The target was a DUF4279 domain-containing protein from Pseudomonadota.

Target sequence: MTAIKRLMQLDFQLLGTTTPPKEISTATGISPDVELEQGERNRELNLPRQNVWSIKSKVKSEVLAEHWEDLERSLKPSIVAIKDAAQTGRAVFTVVVTGEGRIPSIQIPSGMSMFAGLVNAVIDIDHLQY

Starting antibody Fv, numbered sequentially along each chain: VH: QVQLQESGPGLVKPSETLSLTCTVSGFSVRIFLVHWVRQAPGKGLEWLGVILPRKITYYNTPFTSRLTISVDTSKNQFSLKLSSVTAADTAVYYCARFGTQALSHWGQGTLVTVSS VL: EIVLTQSPDFQSVTPKEKVTITCRASQSIKEFLHWYQQKPDQSPKLLIKHATESISGIPSRFSGSGSGTDFTLTINSLEAEDAATYYCQQQFFLLLTFGQGTKLEIK

All structures and effects on binding were computed rather than measured, with each verdict resting on how a structure prediction model rated the interface.

## Round 1: light-chain F32W

The light-chain swap F32W ranked far worse than the starting design, which remained the baseline. In CDR-L1, the phenylalanine had rested against target E72, R73, K76 and P77, at the end of a helix. With tryptophan, the model could not place the antibody reliably, so there were no new contacts to read. The double ring was probably too large for the site.

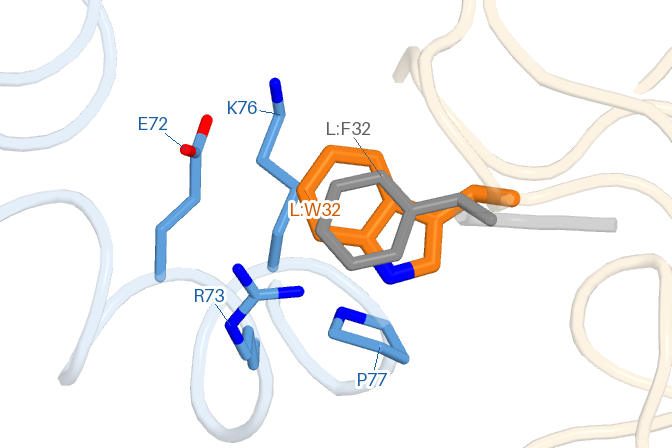
Light-chain F32W beside target E72, R73, K76 and P77, with the old side chain gray, the new one orange and target residues blue. Throughout, dashed lines are the polar contacts of just the one model drawn; the text follows the consensus of the predictions, so the two can differ.

## Round 2: heavy-chain T100G + light-chain L94V

Heavy-chain T100G + light-chain L94V ranked better, and both swaps entered the baseline. In CDR-L3, the leucine had only grazed target I79 and V80, whereas the shorter valine settled against V80. Neither threonine nor glycine at the CDR-H3 position made a lasting target contact. The gain could have come from a neater hydrophobic fit, a more flexible heavy-chain loop, or both.

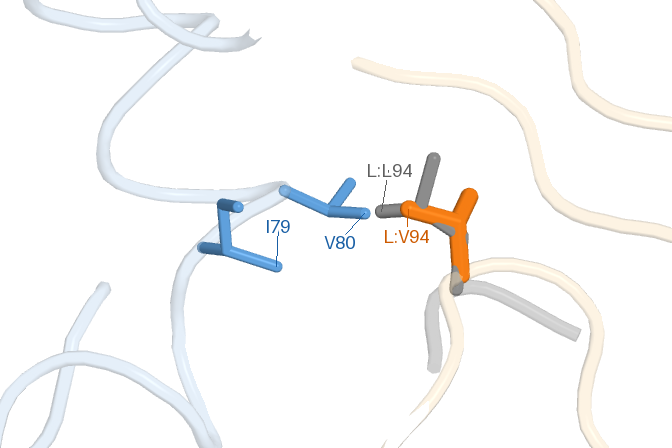
Light-chain L94V beside target I79 and V80.

## Round 3: heavy-chain L52F

With heavy-chain L52F, the design ranked far worse, and leucine stayed. This CDR-H2 residue had lain across target V80 and D84, but the variant gave no trustworthy arrangement of the complex. A rigid aromatic ring may have crowded the helix there, and it offered little to a charged aspartate.

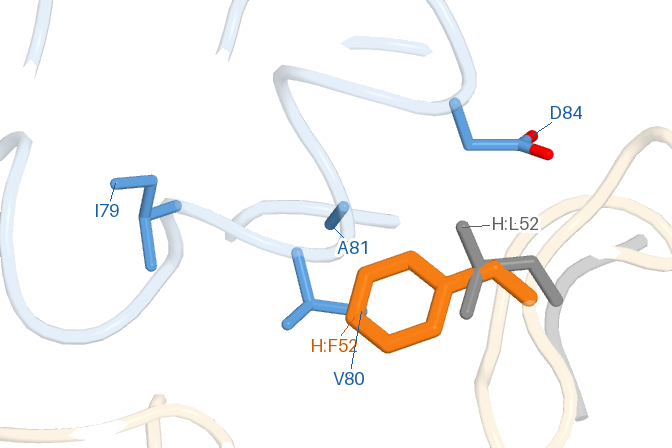
Heavy-chain L52F, superimposed on the earlier design's pose, with target I79, V80, A81 and D84.

## Round 4: light-chain F93D

Light-chain F93D ranked far better and was carried forward. Neither side chain at this CDR-L3 position touched the target consistently. Nearby, light-chain Q91 traded its hydrogen bond to the backbone of target P77 for packing against that proline. These contacts did not explain so large a gain, although aspartate may have suited the loop's shape or its exposure to water.

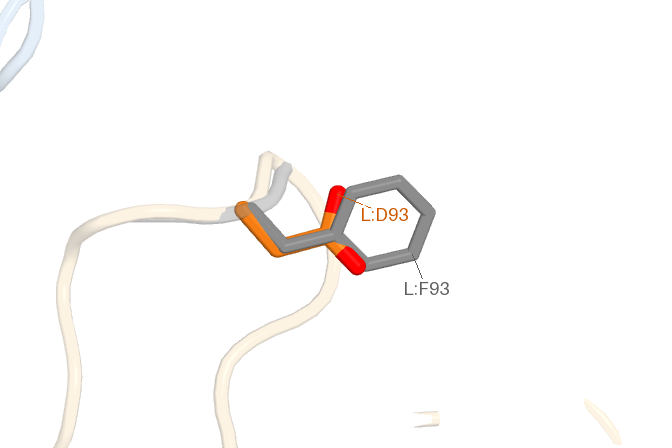
Light-chain F93D, with no target residue near enough to be drawn.

## Round 5: light-chain F32Y

The variant carrying light-chain F32Y ranked far worse and was dropped. Tyrosine kept the contacts with target K76 and P77 and hydrogen-bonded to the backbone of E72, but lost phenylalanine's packing against E72 and R73. Light-chain Q91 also switched back from packing to hydrogen bonding at target P77. Taken with the tryptophan result, this suggested little room for anything larger than phenylalanine, even when it brought a hydrogen bond.

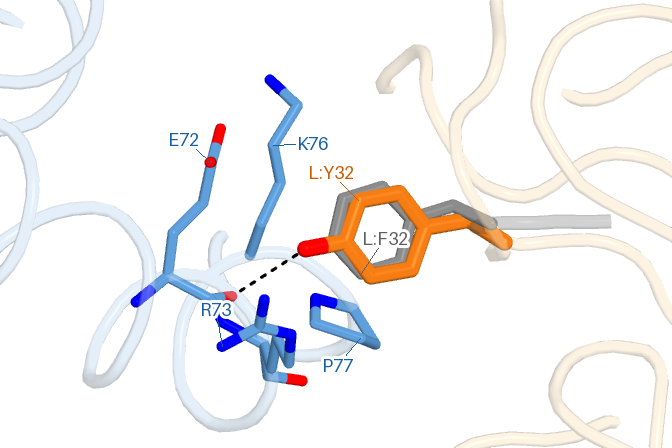
Light-chain F32Y with target E72, R73, K76 and P77.

## Round 6: heavy-chain L33I + L52S

Together, heavy-chain L33I + L52S ranked better, giving a new baseline. In CDR-H1, isoleucine covered target V80 and A81 just as leucine had. Serine at position 52 gave up target V80 but stayed against D84 and added a hydrogen bond to it, a natural pairing of hydroxyl and carboxylate.

The surroundings shifted too. Heavy-chain I56 met target D84, heavy-chain Y58 hydrogen-bonded to target K83, and heavy-chain F98 reached target S78. Meanwhile, heavy-chain P53 left target D84, and light-chain V94 left target V80. A small polar partner for the aspartate was a plausible reason for the gain, but neither swap was tested alone.

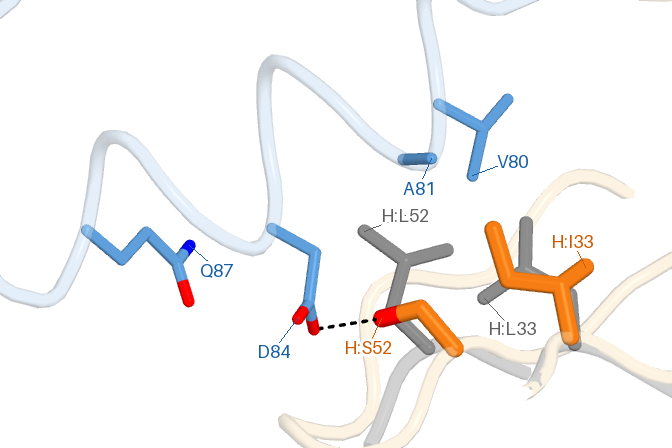
Heavy-chain L33I + L52S with target V80, A81, D84 and Q87.

## Round 7: heavy-chain K55F + light-chain K30E

Heavy-chain K55F + light-chain K30E ranked level with the baseline, so neither was kept. In CDR-H2, lysine and phenylalanine alike only brushed target D84. In CDR-L1, a salt bridge to target E72 gave way to two neighboring negative charges. That would usually be costly, so the bridge probably mattered little, unless the heavy-chain swap offset its loss.

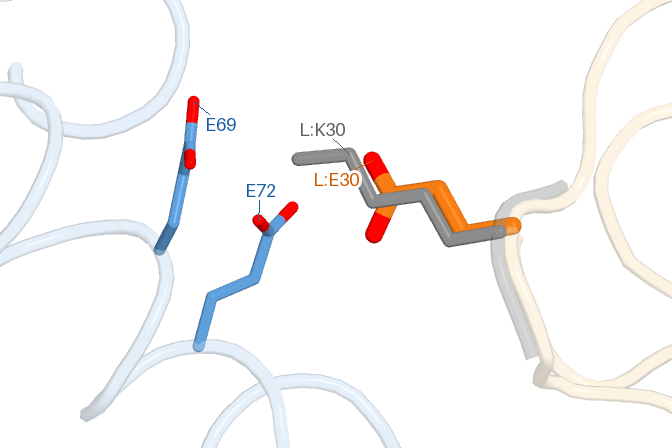
Light-chain K30E near target E69 and E72.

## Round 8: heavy-chain I56V

Heavy-chain I56V left the ranking essentially unchanged, and the baseline stood. The CDR-H2 isoleucine had leaned on target K83, D84 and Q87, while valine touched V80, K83 and D84. Heavy-chain R54 also gained a hydrogen bond from its backbone to target Q87. Removing a methyl group seemed merely to redistribute contacts along the helix.

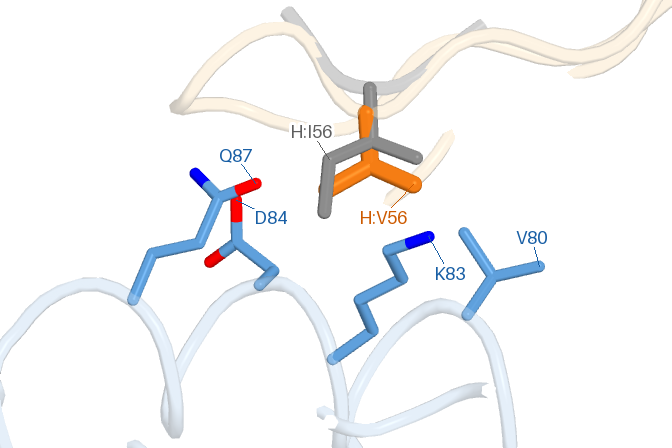
Heavy-chain I56V with target V80, K83, D84 and Q87.

## Round 9: heavy-chain F98Y

Heavy-chain F98Y ranked neither better nor worse and was not adopted. The CDR-H3 ring still sat against target S78, and tyrosine added hydrogen bonds to that serine and to the backbone of P77. Such bonds replace ones made with water, which may be why they brought no net benefit.

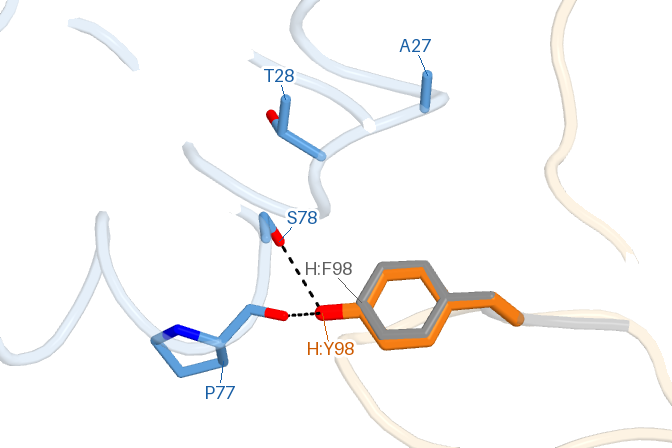
Heavy-chain F98Y among target A27, T28, P77 and S78.

## Round 10: heavy-chain I33L + light-chain F32G

The pair heavy-chain I33L + light-chain F32G ranked about the same as the baseline, which was retained. Leucine preserved the contacts with target V80 and A81. Glycine lost all of the ring's packing against target E72, R73, K76 and P77. Its neighbors may have compensated: light-chain F92 met target E72, and light-chain K30 lay against target R73 despite their like charges.

The ring thus appeared dispensable in this setting, which pointed to excess bulk as the trouble with tryptophan and tyrosine.

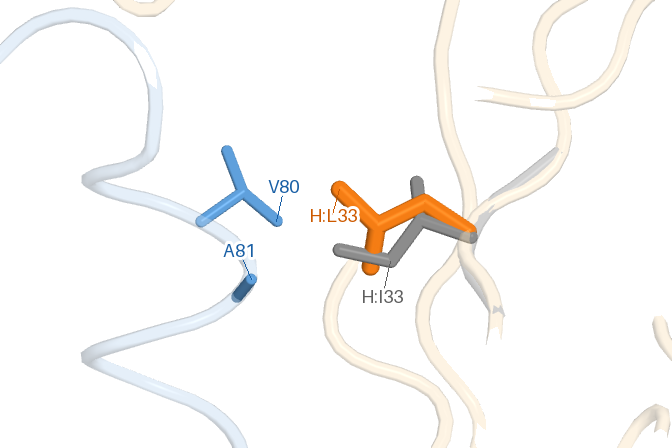
Heavy-chain I33L beside target V80 and A81.

## Round 11: heavy-chain S52D + R54L

Heavy-chain S52D + R54L ranked far worse and was discarded. Both original CDR-H2 residues had engaged target D84, the serine through a hydrogen bond and the arginine through a salt bridge and a backbone hydrogen bond. The arginine had also hydrogen-bonded to target T19 and rested against D84 and T88.

No dependable model of the new complex emerged. Placing an acid beside target D84 while removing its positive partner was a likely cause, though the blame could not be divided between the swaps.

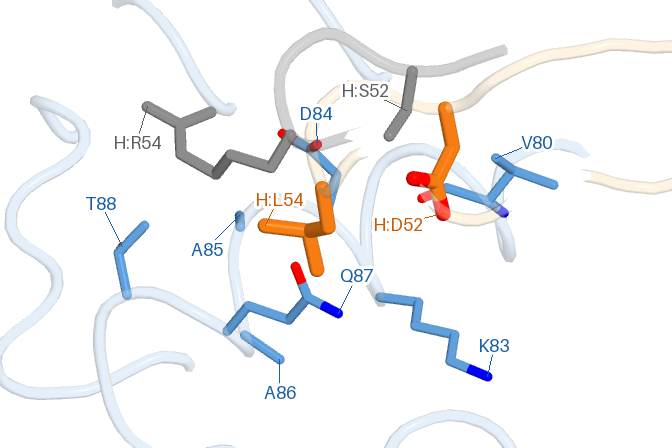
Heavy-chain S52D + R54L, superimposed on the earlier design's pose, with target V80 and K83 through T88.

## Round 12: heavy-chain I33M + K55H

After heavy-chain I33M + K55H, the design ranked much as before, and the baseline held. Methionine took over the packing against target V80 and A81, while histidine, like lysine, hardly reached D84. Light-chain V94 regained target V80, and heavy-chain F98 lost target S78. Heavy-chain position 33 seemed to accept hydrophobic side chains of several shapes.

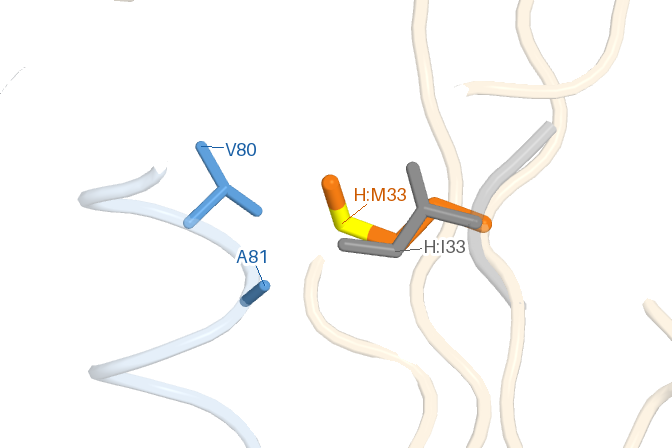
Heavy-chain I33M beside target V80 and A81.

## Round 13: heavy-chain I56V + light-chain E31K

Heavy-chain I56V + light-chain E31K ranked on a par with the baseline and went no further. Valine again exchanged target Q87 for V80, the backbone of heavy-chain R54 bonded to target Q87, and heavy-chain V50 now touched target V80. In CDR-L1, glutamate had formed a salt bridge with target R73, whereas lysine found no stable partner. Since the valine alone had been neutral, this bridge also appeared to contribute little.

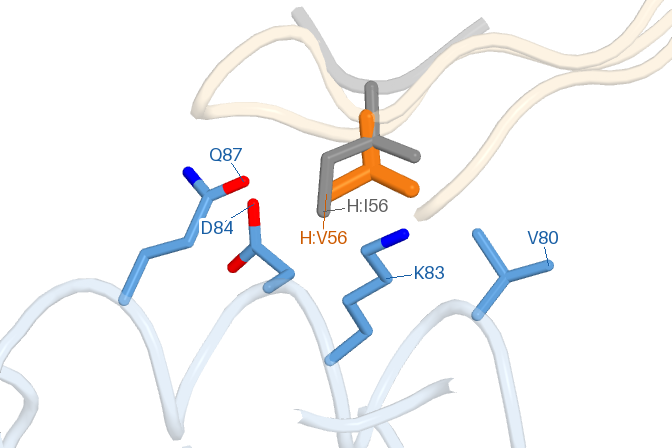
Heavy-chain I56V alongside target V80, K83, D84 and Q87.

## Round 14: heavy-chain I56L

Heavy-chain I56L ranked about the same, so isoleucine remained. Leucine kept the contact with target K83 but lost D84 and Q87, and light-chain Q91 lost its hydrogen bond to the backbone of target P77. The exact aliphatic shape at this position apparently made little difference.

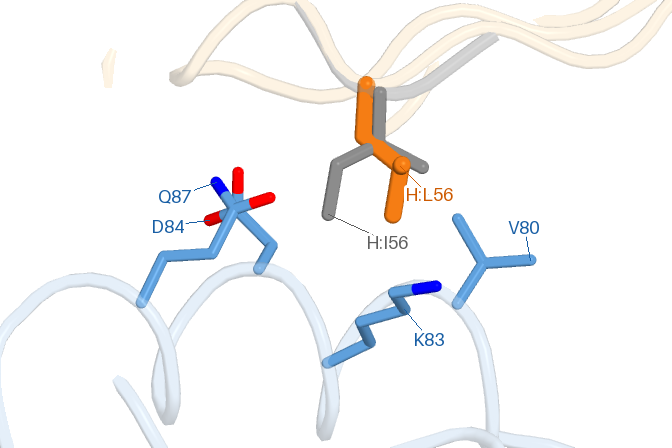
Heavy-chain I56L with target V80, K83, D84 and Q87.

## What the predictions favored

The best design came from round 6 and ranked far better than the start, with a confidently predicted interface. It carried heavy-chain L33I + L52S + T100G and light-chain F93D + L94V.

Final sequence: VH: QVQLQESGPGLVKPSETLSLTCTVSGFSVRIFIVHWVRQAPGKGLEWLGVISPRKITYYNTPFTSRLTISVDTSKNQFSLKLSSVTAADTAVYYCARFGGQALSHWGQGTLVTVSS VL: EIVLTQSPDFQSVTPKEKVTITCRASQSIKEFLHWYQQKPDQSPKLLIKHATESISGIPSRFSGSGSGTDFTLTINSLEAEDAATYYCQQQFDVLLTFGQGTKLEIK

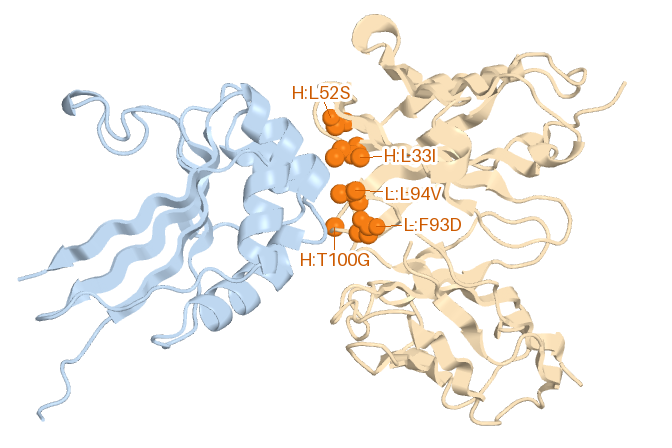
The whole final complex, with the target pale blue, the binder pale orange and side chains that differ from the start as orange spheres.

Around target D84, the predictions favored polar, complementary partners: a small hydrogen-bond donor at heavy-chain 52 and arginine at heavy-chain 54. Along the same helix they accepted a range of hydrophobic side chains, with leucine, isoleucine or methionine at heavy-chain 33 over target V80 and A81, and isoleucine, valine or leucine at heavy-chain 56. Aspartate at light-chain 93 gave the clearest single gain despite making no lasting contact, while heavy-chain G100 and light-chain V94 were favored as a pair.

Other modelled contacts were never tested by a swap. These included heavy-chain I31 and F32 around target T26, heavy-chain Y58 at target V80 and K83, and heavy-chain Q101 with light-chain H50, Q91 and F92 around target K76 to S78.

The predictions argued against anything larger than phenylalanine at light-chain 32, against phenylalanine at heavy-chain 52, and against an acid there combined with loss of heavy-chain R54. They were largely indifferent to the salt bridges with target E72 and R73, and to extra hydrogen bonds from heavy-chain 98.